Notebook on a nanobody against a DUF3889 domain-containing protein

The starting design was a nanobody, a single antibody domain of 124 residues, aimed at a DUF3889 domain-containing protein from Bacillota; the target sequence used here may be one domain of that protein. Both chains are numbered sequentially from the first residue shown, so the nanobody numbers do not follow an antibody numbering scheme.

Target sequence: MLHMFNDVITFPPMKQGRTLVKTYNTYPNAIKQVSASLAGIDYGFSEEQGMFFRSETEVSSTVLTPYQFQISVTFGFRSRQFDKPTDAHIKYNVIAEFR

Starting design: QVQLQESGGGLVQAGGSLRLSCAASGRLSSNYAVGWFRQAPGKEREFVATVALRDGKTVYADFVKGRFTLSRDNAKNMVYLQMNSLKPEDTAVYYCGAFNLKGPIISLDDADYWGQGTQVTVSS

Here is the predicted structure of the unmutated complex.
């Protein structure tokens, strides 16, 4: 059986890239496999803060137990000033297959 | 904002009983499940039991079936975990959580709705 949903991880203002995770419980449904994909990115700067040289966004999934999985999101960027404007919202889709 | 507060933990002898309570301060929509997880030192947080607020469907982990009973009092906005026939391996910090349902899937980290935990210690 497949189950599909969207979720979001919000990153606080930060100077360096970091990884945040969400953990999900599926009990009593045993996990066969889980896939996650990036669905959206919402962040920005004021015009005065300049530009960044590189942005990184990665979404991955890990099965921790037969009934728990984790979605990991890595988000960050590089700029001359290293200042961050506000929160960043990273949306992802999840497809979970149960046994 | 919803805040959850656990109570009822403590020290009990093996074979004894405790009743844990989870009080919610605020409104939870019917899309939520409320339930219990536990964590022993050096172990991952473990599912114990949940109840879906929309239809009252209750799910128990296999290791607690027959010993623990989850109930709720909607008028008092309370969820209870009655723990009977306690064993030393039930020793853990028990956390109440409110989880936004994604169909059959519960996000543990949407926990603006975790309590701070209550210690349960079962002596031999």
């Amino acid at each position: 059986m497949l189950h599909m949903f969207n979720d979001v991880i919000t990153f606080p203002p930060m100077k360096q890239g970091r990884t945040l995770v969400k953990t999900y419980n599926t009990y009593p449904n045993a996990i066969k496999q889980v896939s996650a994909s990036l669905a959206g990115i919402d962040y920005g700067f004021s015009e005065e803060q300049g530009m960044f040289f590189r942005s990184e966004t990665e979404v991955s999934s890990t099965v921790l137990t037969p009934y728990q999985f984790q979605i990991s999101v890595t988000f960050g960027f590089r700029s001359r000033q290293f200042d961050k404007p506000t929160d960043a919202h990273i949306k992802y889709n999840v497809i979970a297959e149960f046994r | 904002q919803v805040q959850l507060q656990e109570s009822g933990g403590g020290l009990v002898q093996a074979g004894g009983s405790l009743r844990l309570s989870c009080a919610a301060s605020g409104r939870l929509s019917s899309n939520y499940a409320v339930g219990w997880f536990r964590q022993a030192p050096g172990k991952e947080r473990e599912f114990v039991a949940t109840v879906a607020l929309r239809d009252g469907k209750t799910v128990y982990a296999d290791f607690v079936k027959g010993r623990f009973t989850l109930s709720r009092d909607n008028a008092k906005n309370m969820v209870y975990l009655q723990m009977n026939s306690l064993k030393p391996e039930d020793t853990a910090v028990y956390y109440c959580g409110a989880f936004n349902l994604k169909g059959p899937i519960i996000s543990l980290d949407d926990a603006d709705y975790w309590g701070q935990g209550t210690q349960v210690t079962v002596s031999s």

How this starting nanobody sat on the target could not be said, because no reliable placement was predicted for it. What could be read was its sequence. The long third loop, CDR3, had a greasy middle containing Ile105, Ile106 and Leu108, with the charged residues Lys102 and Asp109 on either side. Structures and binding outcomes in these notes are all computed, best taken as reasonable guesses from a prediction model, and nothing here was measured.

The first variant was Leu108Ser, a change in the middle of CDR3, and it was predicted to bind worse than the starting design. Neither version had a dependable placement, so no contacts were available to explain the result. Serine is smaller and more polar than leucine, and a loss of greasy surface may have been the cost. The starting design remained the working design.

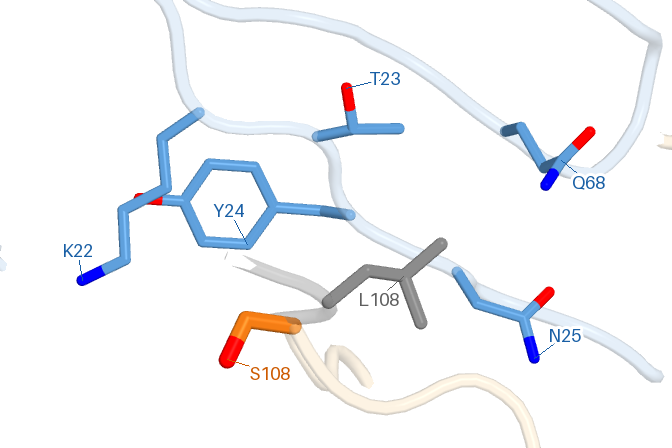
Leu108Ser in close-up, with the old side chain in gray, the new one in orange, and target residues Lys22, Thr23, Tyr24, Asn25 and Gln68 in blue. The close-ups each come from a single predicted structure, whose polar contacts are dashed; only those that persist from model to model count as bonds in the text.

Pro104Asp, also in CDR3, was predicted to bind better than the working design. Proline 104 had no contact that could be described, since the complex had not been placed. With aspartate there, a usable placement appeared, and Asp104 lay in light contact with the target's His3, Asn25, Tyr27 and Asn29. These are residues with polar groups, and an acidic side chain probably suits them better than proline's greasy ring. Pro104Asp was carried forward.

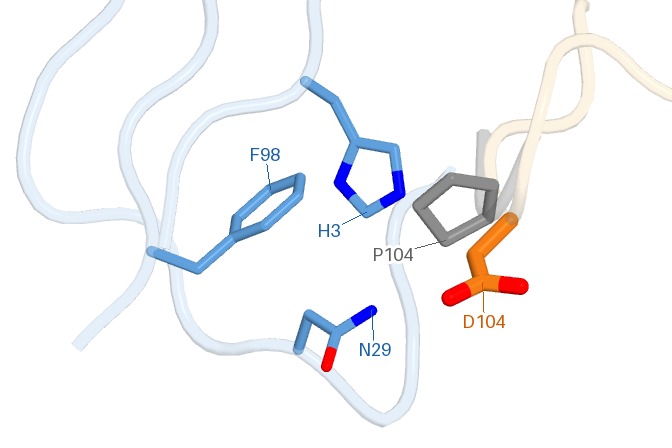
Pro104Asp in close-up, with target residues His3, Asn29 and Phe98.

Gly103Gln, one residue earlier in the same loop, was predicted to destabilize the complex relative to the working design. Gly103 had only grazed the target's His3, and the glutamine version could not be placed with confidence. Little contact was there to lose, so the contacts do not account for the result. Glutamine is much bulkier than glycine, and the loop may have lacked room or flexibility for it. Gly103 was kept.

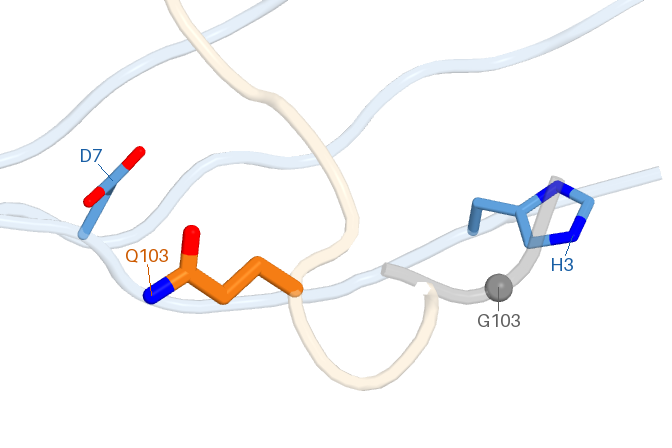
Gly103Gln laid onto the earlier design's placement, with target residues His3 and Asp7.

Lys102Tyr, near the start of CDR3, was computed to be neither favorable nor unfavorable. In the working design, Lys102 lay against the target's Phe5 and formed a salt bridge with Asp7. Tyr102 still touched Phe5 and Asp7, replaced the salt bridge with a hydrogen bond to Asp7, and added a hydrogen bond from its own backbone to His3. Elsewhere, the binder's Asp109 gained a hydrogen bond to Thr23, while Asp62 lost its contact with Tyr27. An uncharged partner for Asp7 seems to have served about as well as a charged one. With no gain, Lys102 stayed.

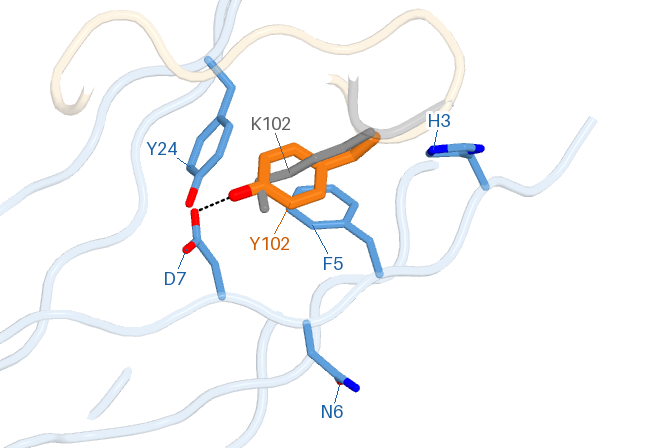
Lys102Tyr in close-up, with target residues His3, Phe5, Asn6, Asp7 and Tyr24.

Ser107Asp, further along CDR3, was predicted to bind about as well as the working design. Ser107 rested against the target's Tyr24, and Asp107 kept that contact. The new acid also formed a salt bridge with the target's Lys22, but it brought a negative charge close to Asp7, which is negative too. Attraction on one side and repulsion on the other may roughly have cancelled. Asp109 again picked up a hydrogen bond to Thr23, without any overall benefit. Ser107 was retained.

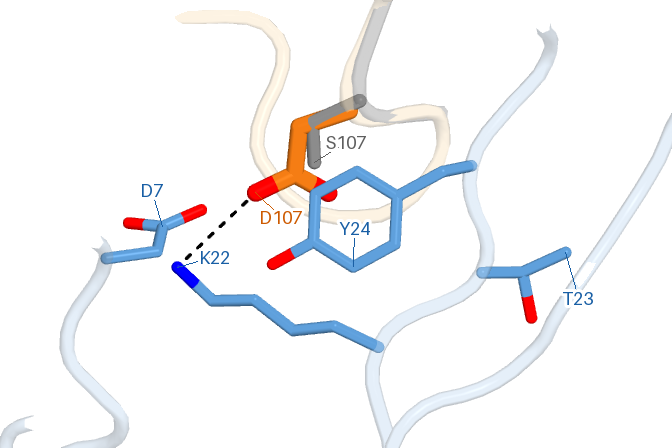
Ser107Asp in close-up, with target residues Asp7, Lys22, Thr23 and Tyr24.

Ile106Gln + Leu108Asn put two changes into the middle of CDR3 and was predicted to bind far worse. In the working design, the backbones of Ile106 and Leu108 were hydrogen-bonded to the backbones of the target's Asn25 and Thr23 respectively, and the Leu108 side chain lay on both of those target residues. The double variant had no trustworthy placement. Both changes replaced greasy side chains with polar amides, which may have weakened the seating of the loop, but the pair does not show which one mattered more. Neither was kept.

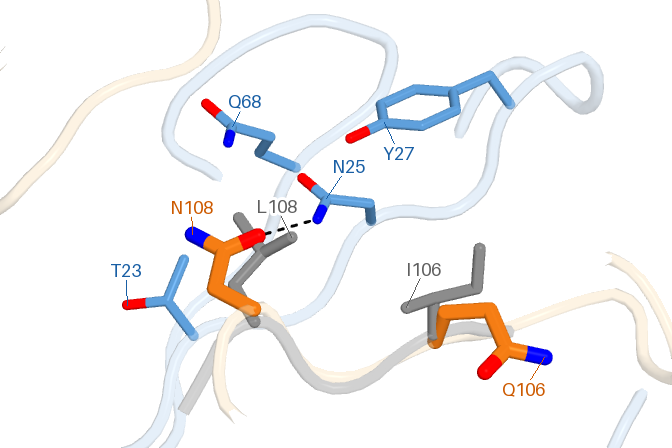
Ile106Gln + Leu108Asn in close-up, with target residues Thr23, Asn25, Tyr27 and Gln68.

Lys102Gly + Asp109Phe, at the two ends of the CDR3 contact region, was computed to be strongly unfavorable. Lys102 had its contact with Phe5 and its salt bridge with Asp7; Asp109 lay against Lys22, and its side chain was hydrogen-bonded to the backbone of Thr23. No reliable placement survived in the variant. The two changes together removed a positive charge facing Asp7 and a negative one beside Lys22, a plausible cause of the loss. Lys102Tyr had shown that the lysine itself could be replaced, but that does not settle how the blame divides here. The working design was unchanged.

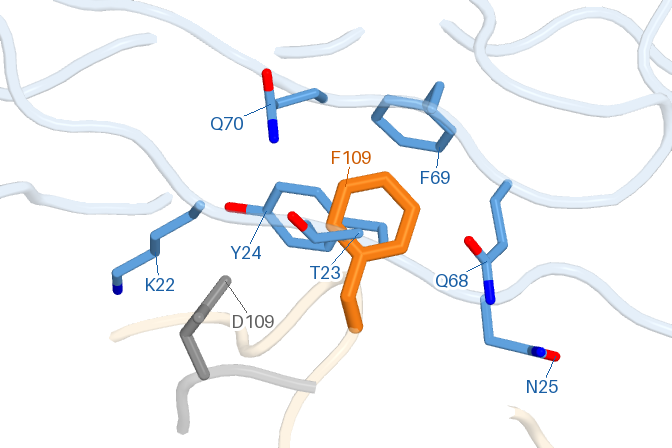
Asp109Phe, from the variant Lys102Gly + Asp109Phe, laid onto the earlier design's placement, with target residues Lys22, Thr23, Tyr24, Asn25, Gln68, Phe69 and Gln70.

Ile105Val + Asp109Glu, both in CDR3, was predicted to destabilize the complex by a large margin. Ile105 had been set among the target's His3, Phe5, Tyr24, Thr26 and Phe98, while Asp109 had the Lys22 and Thr23 contacts just described. Each change looks mild: valine is slightly smaller than isoleucine, and glutamate keeps the acid on a longer side chain. Even so, the placement was no longer reliable. Small differences in size may matter in this region, though the variant cannot say at which of the two positions. Both original residues stayed.

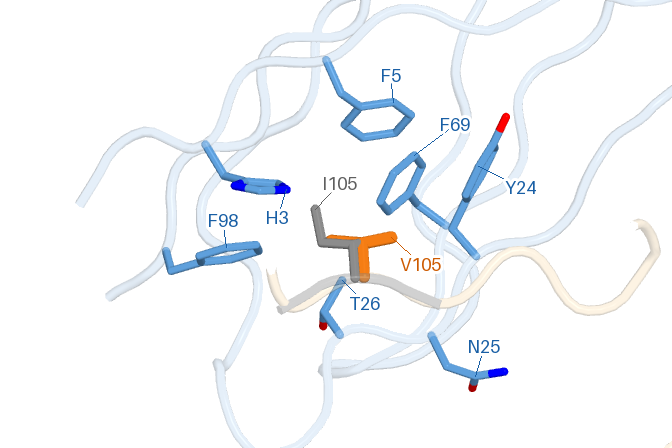
Ile105Val, from the variant Ile105Val + Asp109Glu, in close-up, with target residues His3, Phe5, Tyr24, Asn25, Thr26, Phe69 and Phe98.

Ile105Leu changed that isoleucine alone and was predicted to bind worse than the working design. The contacts at stake were the same ones, with His3, Phe5, Tyr24, Thr26 and Phe98, and again the variant could not be placed dependably. Leucine is as greasy as isoleucine and has the same number of atoms, but it branches at a different point. The shape of the side chain, and not only its greasiness, therefore appears to count. Ile105 was kept.

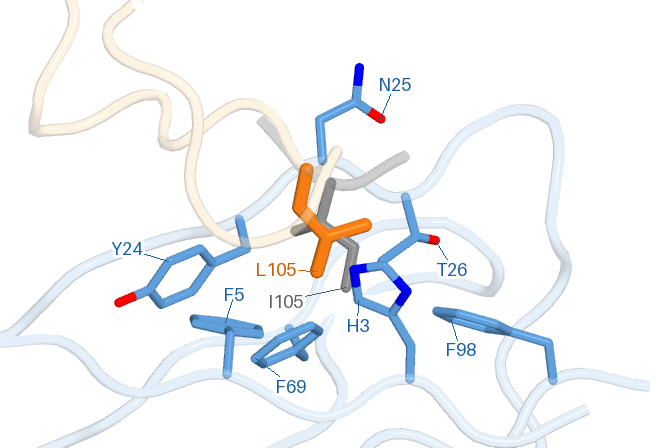
Ile105Leu in close-up, with target residues His3, Phe5, Tyr24, Asn25, Thr26, Phe69 and Phe98.

Ala33Leu + Lys57Thr, one change in CDR1 and one in CDR2, was predicted to bind far better than the working design. Neither Ala33 nor Lys57 had held a steady contact with the target. Afterward Leu33 lay against Asn25 and Thr57 against Tyr27, and the whole nanobody had shifted. In the new placement, Phe47 touched Gln68 instead of Tyr27, Ala52 reached Tyr27, and Asp55 formed a hydrogen bond to Tyr27; Val59 lost its contact with Pro28, and Asp62 lost a backbone hydrogen bond to Tyr27. Leucine's larger greasy surface and threonine's compact, uncharged side chain may both have helped, but the gain belongs to the pair. Both changes were carried forward.

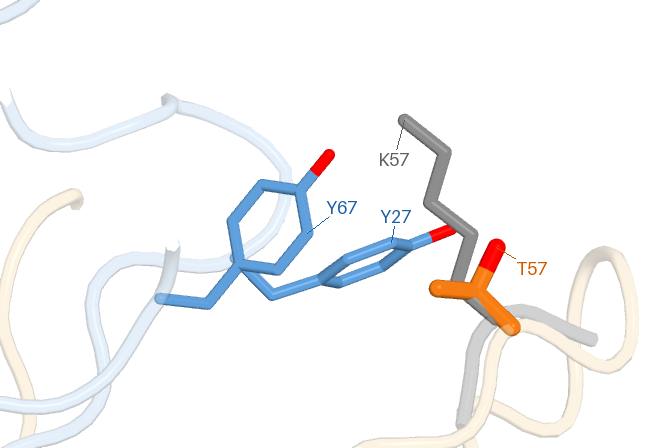
Lys57Thr, from the variant Ala33Leu + Lys57Thr, with the old binder laid onto the new placement and target residues Tyr27 and Tyr67.

Ile106His, back in CDR3, was predicted to bind worse than this new working design. The backbone pairing with Asn25 survived, and the histidine even formed an additional hydrogen bond to Asn25. What disappeared was the isoleucine side chain's own contact with that residue. The extra hydrogen bond evidently did not compensate in the model, perhaps because a polar ring is less at home here than a greasy side chain. Ile106 stayed.

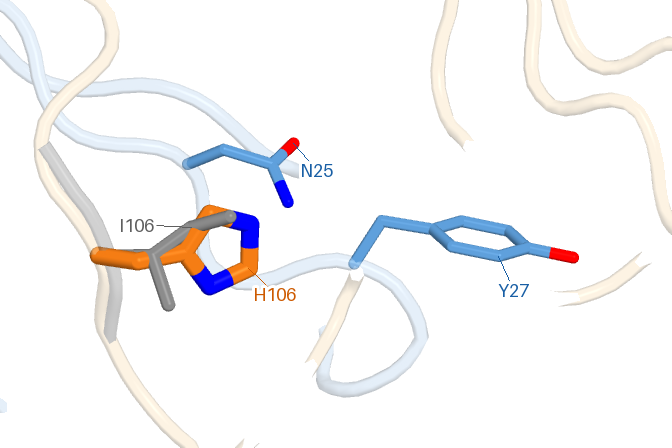
Ile106His in close-up, with target residues Asn25 and Tyr27.

Val59Ile, in CDR2, was predicted to leave binding essentially unchanged. Val59 lay against the target's Thr65 and Tyr67, and Ile59 touched the same two residues. Away from the change, Glu44 gained a contact with Leu20, while Leu101 lost one with Tyr27. Isoleucine is only slightly larger than valine, so a near tie is easy to accept. Val59 remained in place.

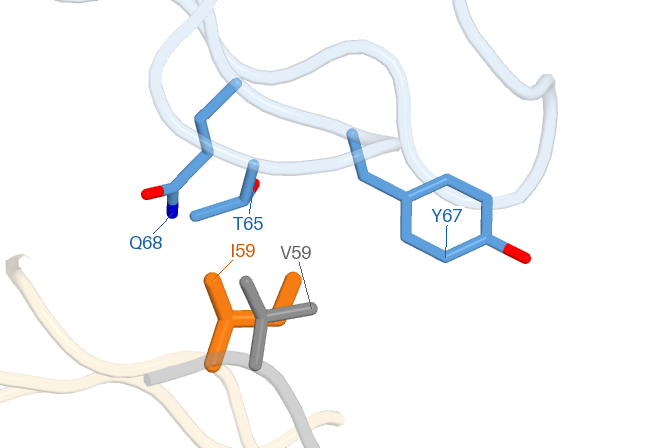
Val59Ile in close-up, with target residues Thr65, Tyr67 and Gln68.

Ala52Arg, also in CDR2, was computed to be highly unfavorable. Ala52 had been sitting against Tyr27 in the working design, and with arginine the complex lost its reliable placement. Arginine is long and charged where alanine is small and neutral, and it may simply have been too big for a site this close to the target. Ala52 was kept.

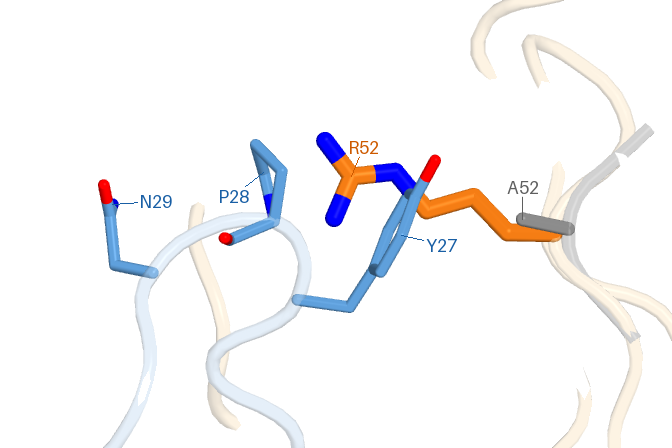
Ala52Arg laid onto the earlier design's placement, with target residues Tyr27, Pro28 and Asn29.

Ile106Val returned to CDR3 and was predicted to perform on a par with the working design. The backbone pairing with Asn25 held, while the side chain's contact with Asn25 was lost, just as it had been with histidine. Losing that contact therefore cannot by itself explain why histidine did worse. Valine's greasy character is the likelier difference. Ile106 was retained.

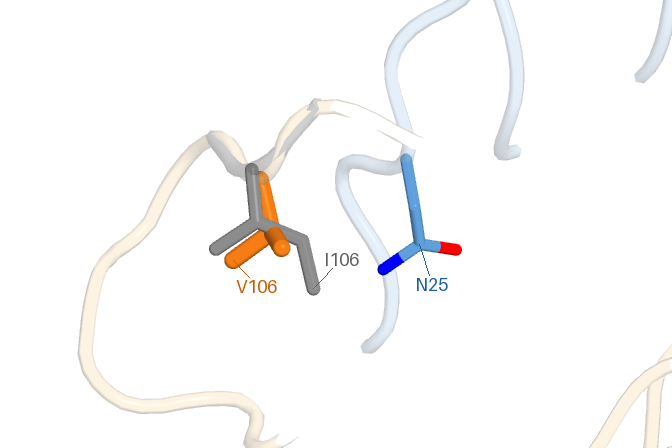
Ile106Val in close-up, with target residue Asn25.

Leu108His was predicted to bind far worse than the working design. Leu108 had paired with Thr23 through the backbone and spread its side chain over Thr23, Tyr24, Asn25 and Gln68. His108 kept the backbone pairing but touched only Thr23. Two hydrogen bonds also went missing nearby, from Asp104 to His3 and from Asp109 to the backbone of Thr23. A more polar side chain with fewer contacts is a reasonable explanation. Leu108 stayed.

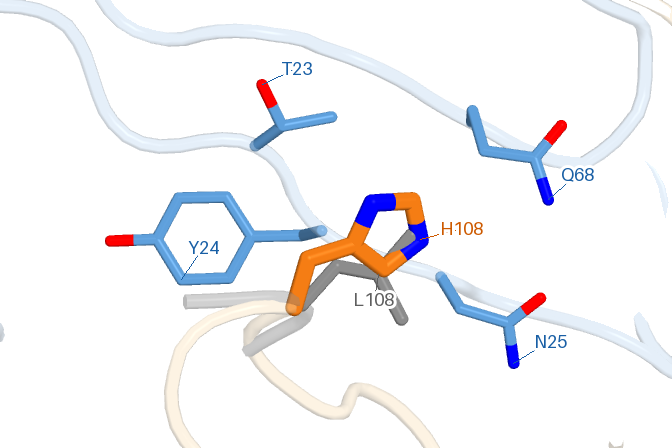
Leu108His in close-up, with target residues Thr23, Tyr24, Asn25 and Gln68.

Ile105Ser was predicted to destabilize the complex severely. In the current placement Ile105 lay among Phe5, Tyr24, Phe69 and Phe98, a strongly aromatic patch of the target. The serine variant could not be placed with confidence. Serine is small and polar, so it probably left that patch without a suitable partner. Ile105 was kept.

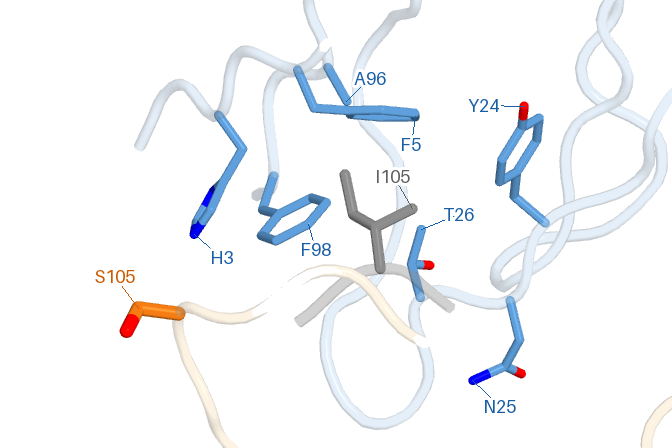
Ile105Ser laid onto the earlier design's placement, with target residues His3, Phe5, Tyr24, Asn25, Thr26, Ala96 and Phe98.

Leu108Phe was predicted to bind better than the working design. The backbone pairing with Thr23 was preserved, and Phe108 lay on Thr23, Asn25 and Gln68, giving up leucine's contact with Tyr24. The Asp109 hydrogen bond to the backbone of Thr23 was lost as well. The listed contacts thus do not explain the gain; phenylalanine's larger greasy surface may. Leu108Phe was carried forward.

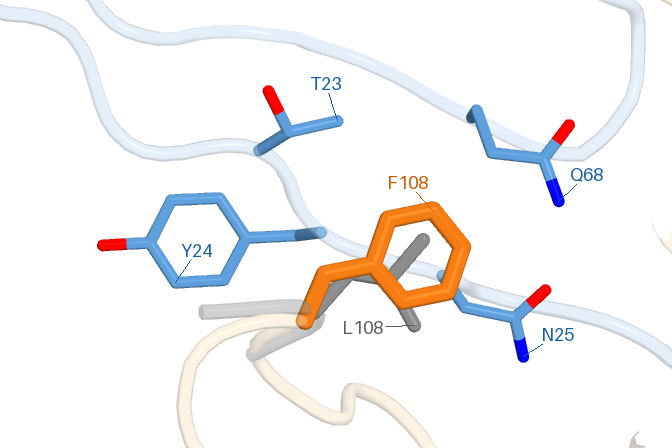
Leu108Phe in close-up, with target residues Thr23, Tyr24, Asn25 and Gln68.

The best design overall was this last one, which differed from the start by Ala33Leu, Lys57Thr, Pro104Asp and Leu108Phe. It was predicted to bind far better than the starting nanobody, with moderate confidence in the modelled interface.

Final design: QVQLQESGGGLVQAGGSLRLSCAASGRLSSNYLVGWFRQAPGKEREFVATVALRDGTTVYADFVKGRFTLSRDNAKNMVYLQMNSLKPEDTAVYYCGAFNLKGDIISFDDADYWGQGTQVTVSS

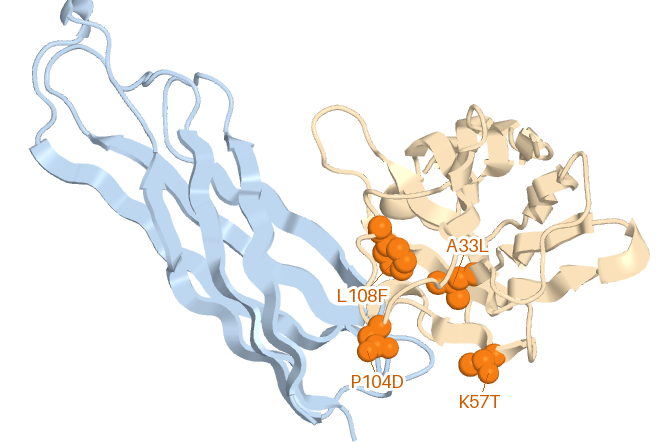
The whole final complex, with the target in pale blue, the binder in pale orange, and the side chains that differ from the starting design as orange spheres.

For this target, the predictions favor a CDR3 that pairs through its backbone with Thr23 and Asn25 while placing greasy side chains around them. Position 105 was the most exacting: isoleucine suited the patch formed by Phe5, Tyr24, Phe69 and Phe98, whereas leucine was worse and serine far worse. Valine also failed there, though only alongside a change at 109. Position 106 accepted isoleucine or valine but not histidine. Position 108 called for a large greasy side chain, with phenylalanine ahead of leucine, and serine and histidine both worse.

Around that core, the predictions favor aspartate over proline at 104, where it is modelled with a hydrogen bond to His3, and glycine over glutamine at 103. Serine and aspartate were about equal at 107, as were lysine and tyrosine at 102. Aspartate at 109 sits beside Lys22 and looks worth keeping, but both of its replacements were tried together with other changes, so its own importance is uncertain.

From CDR1 and CDR2, leucine at 33 and threonine at 57 are favored as a pair, with their separate contributions unknown. Alanine at 52 should stay small beside Tyr27, and either valine or isoleucine serves at 59 against Thr65 and Tyr67. The main things to avoid are polar replacements at the greasy center of CDR3 and a long, charged side chain at 52. An added hydrogen bond or salt bridge is not a dependable gain by itself: histidine at 106 and aspartate at 107 each formed one, and neither was predicted to improve binding.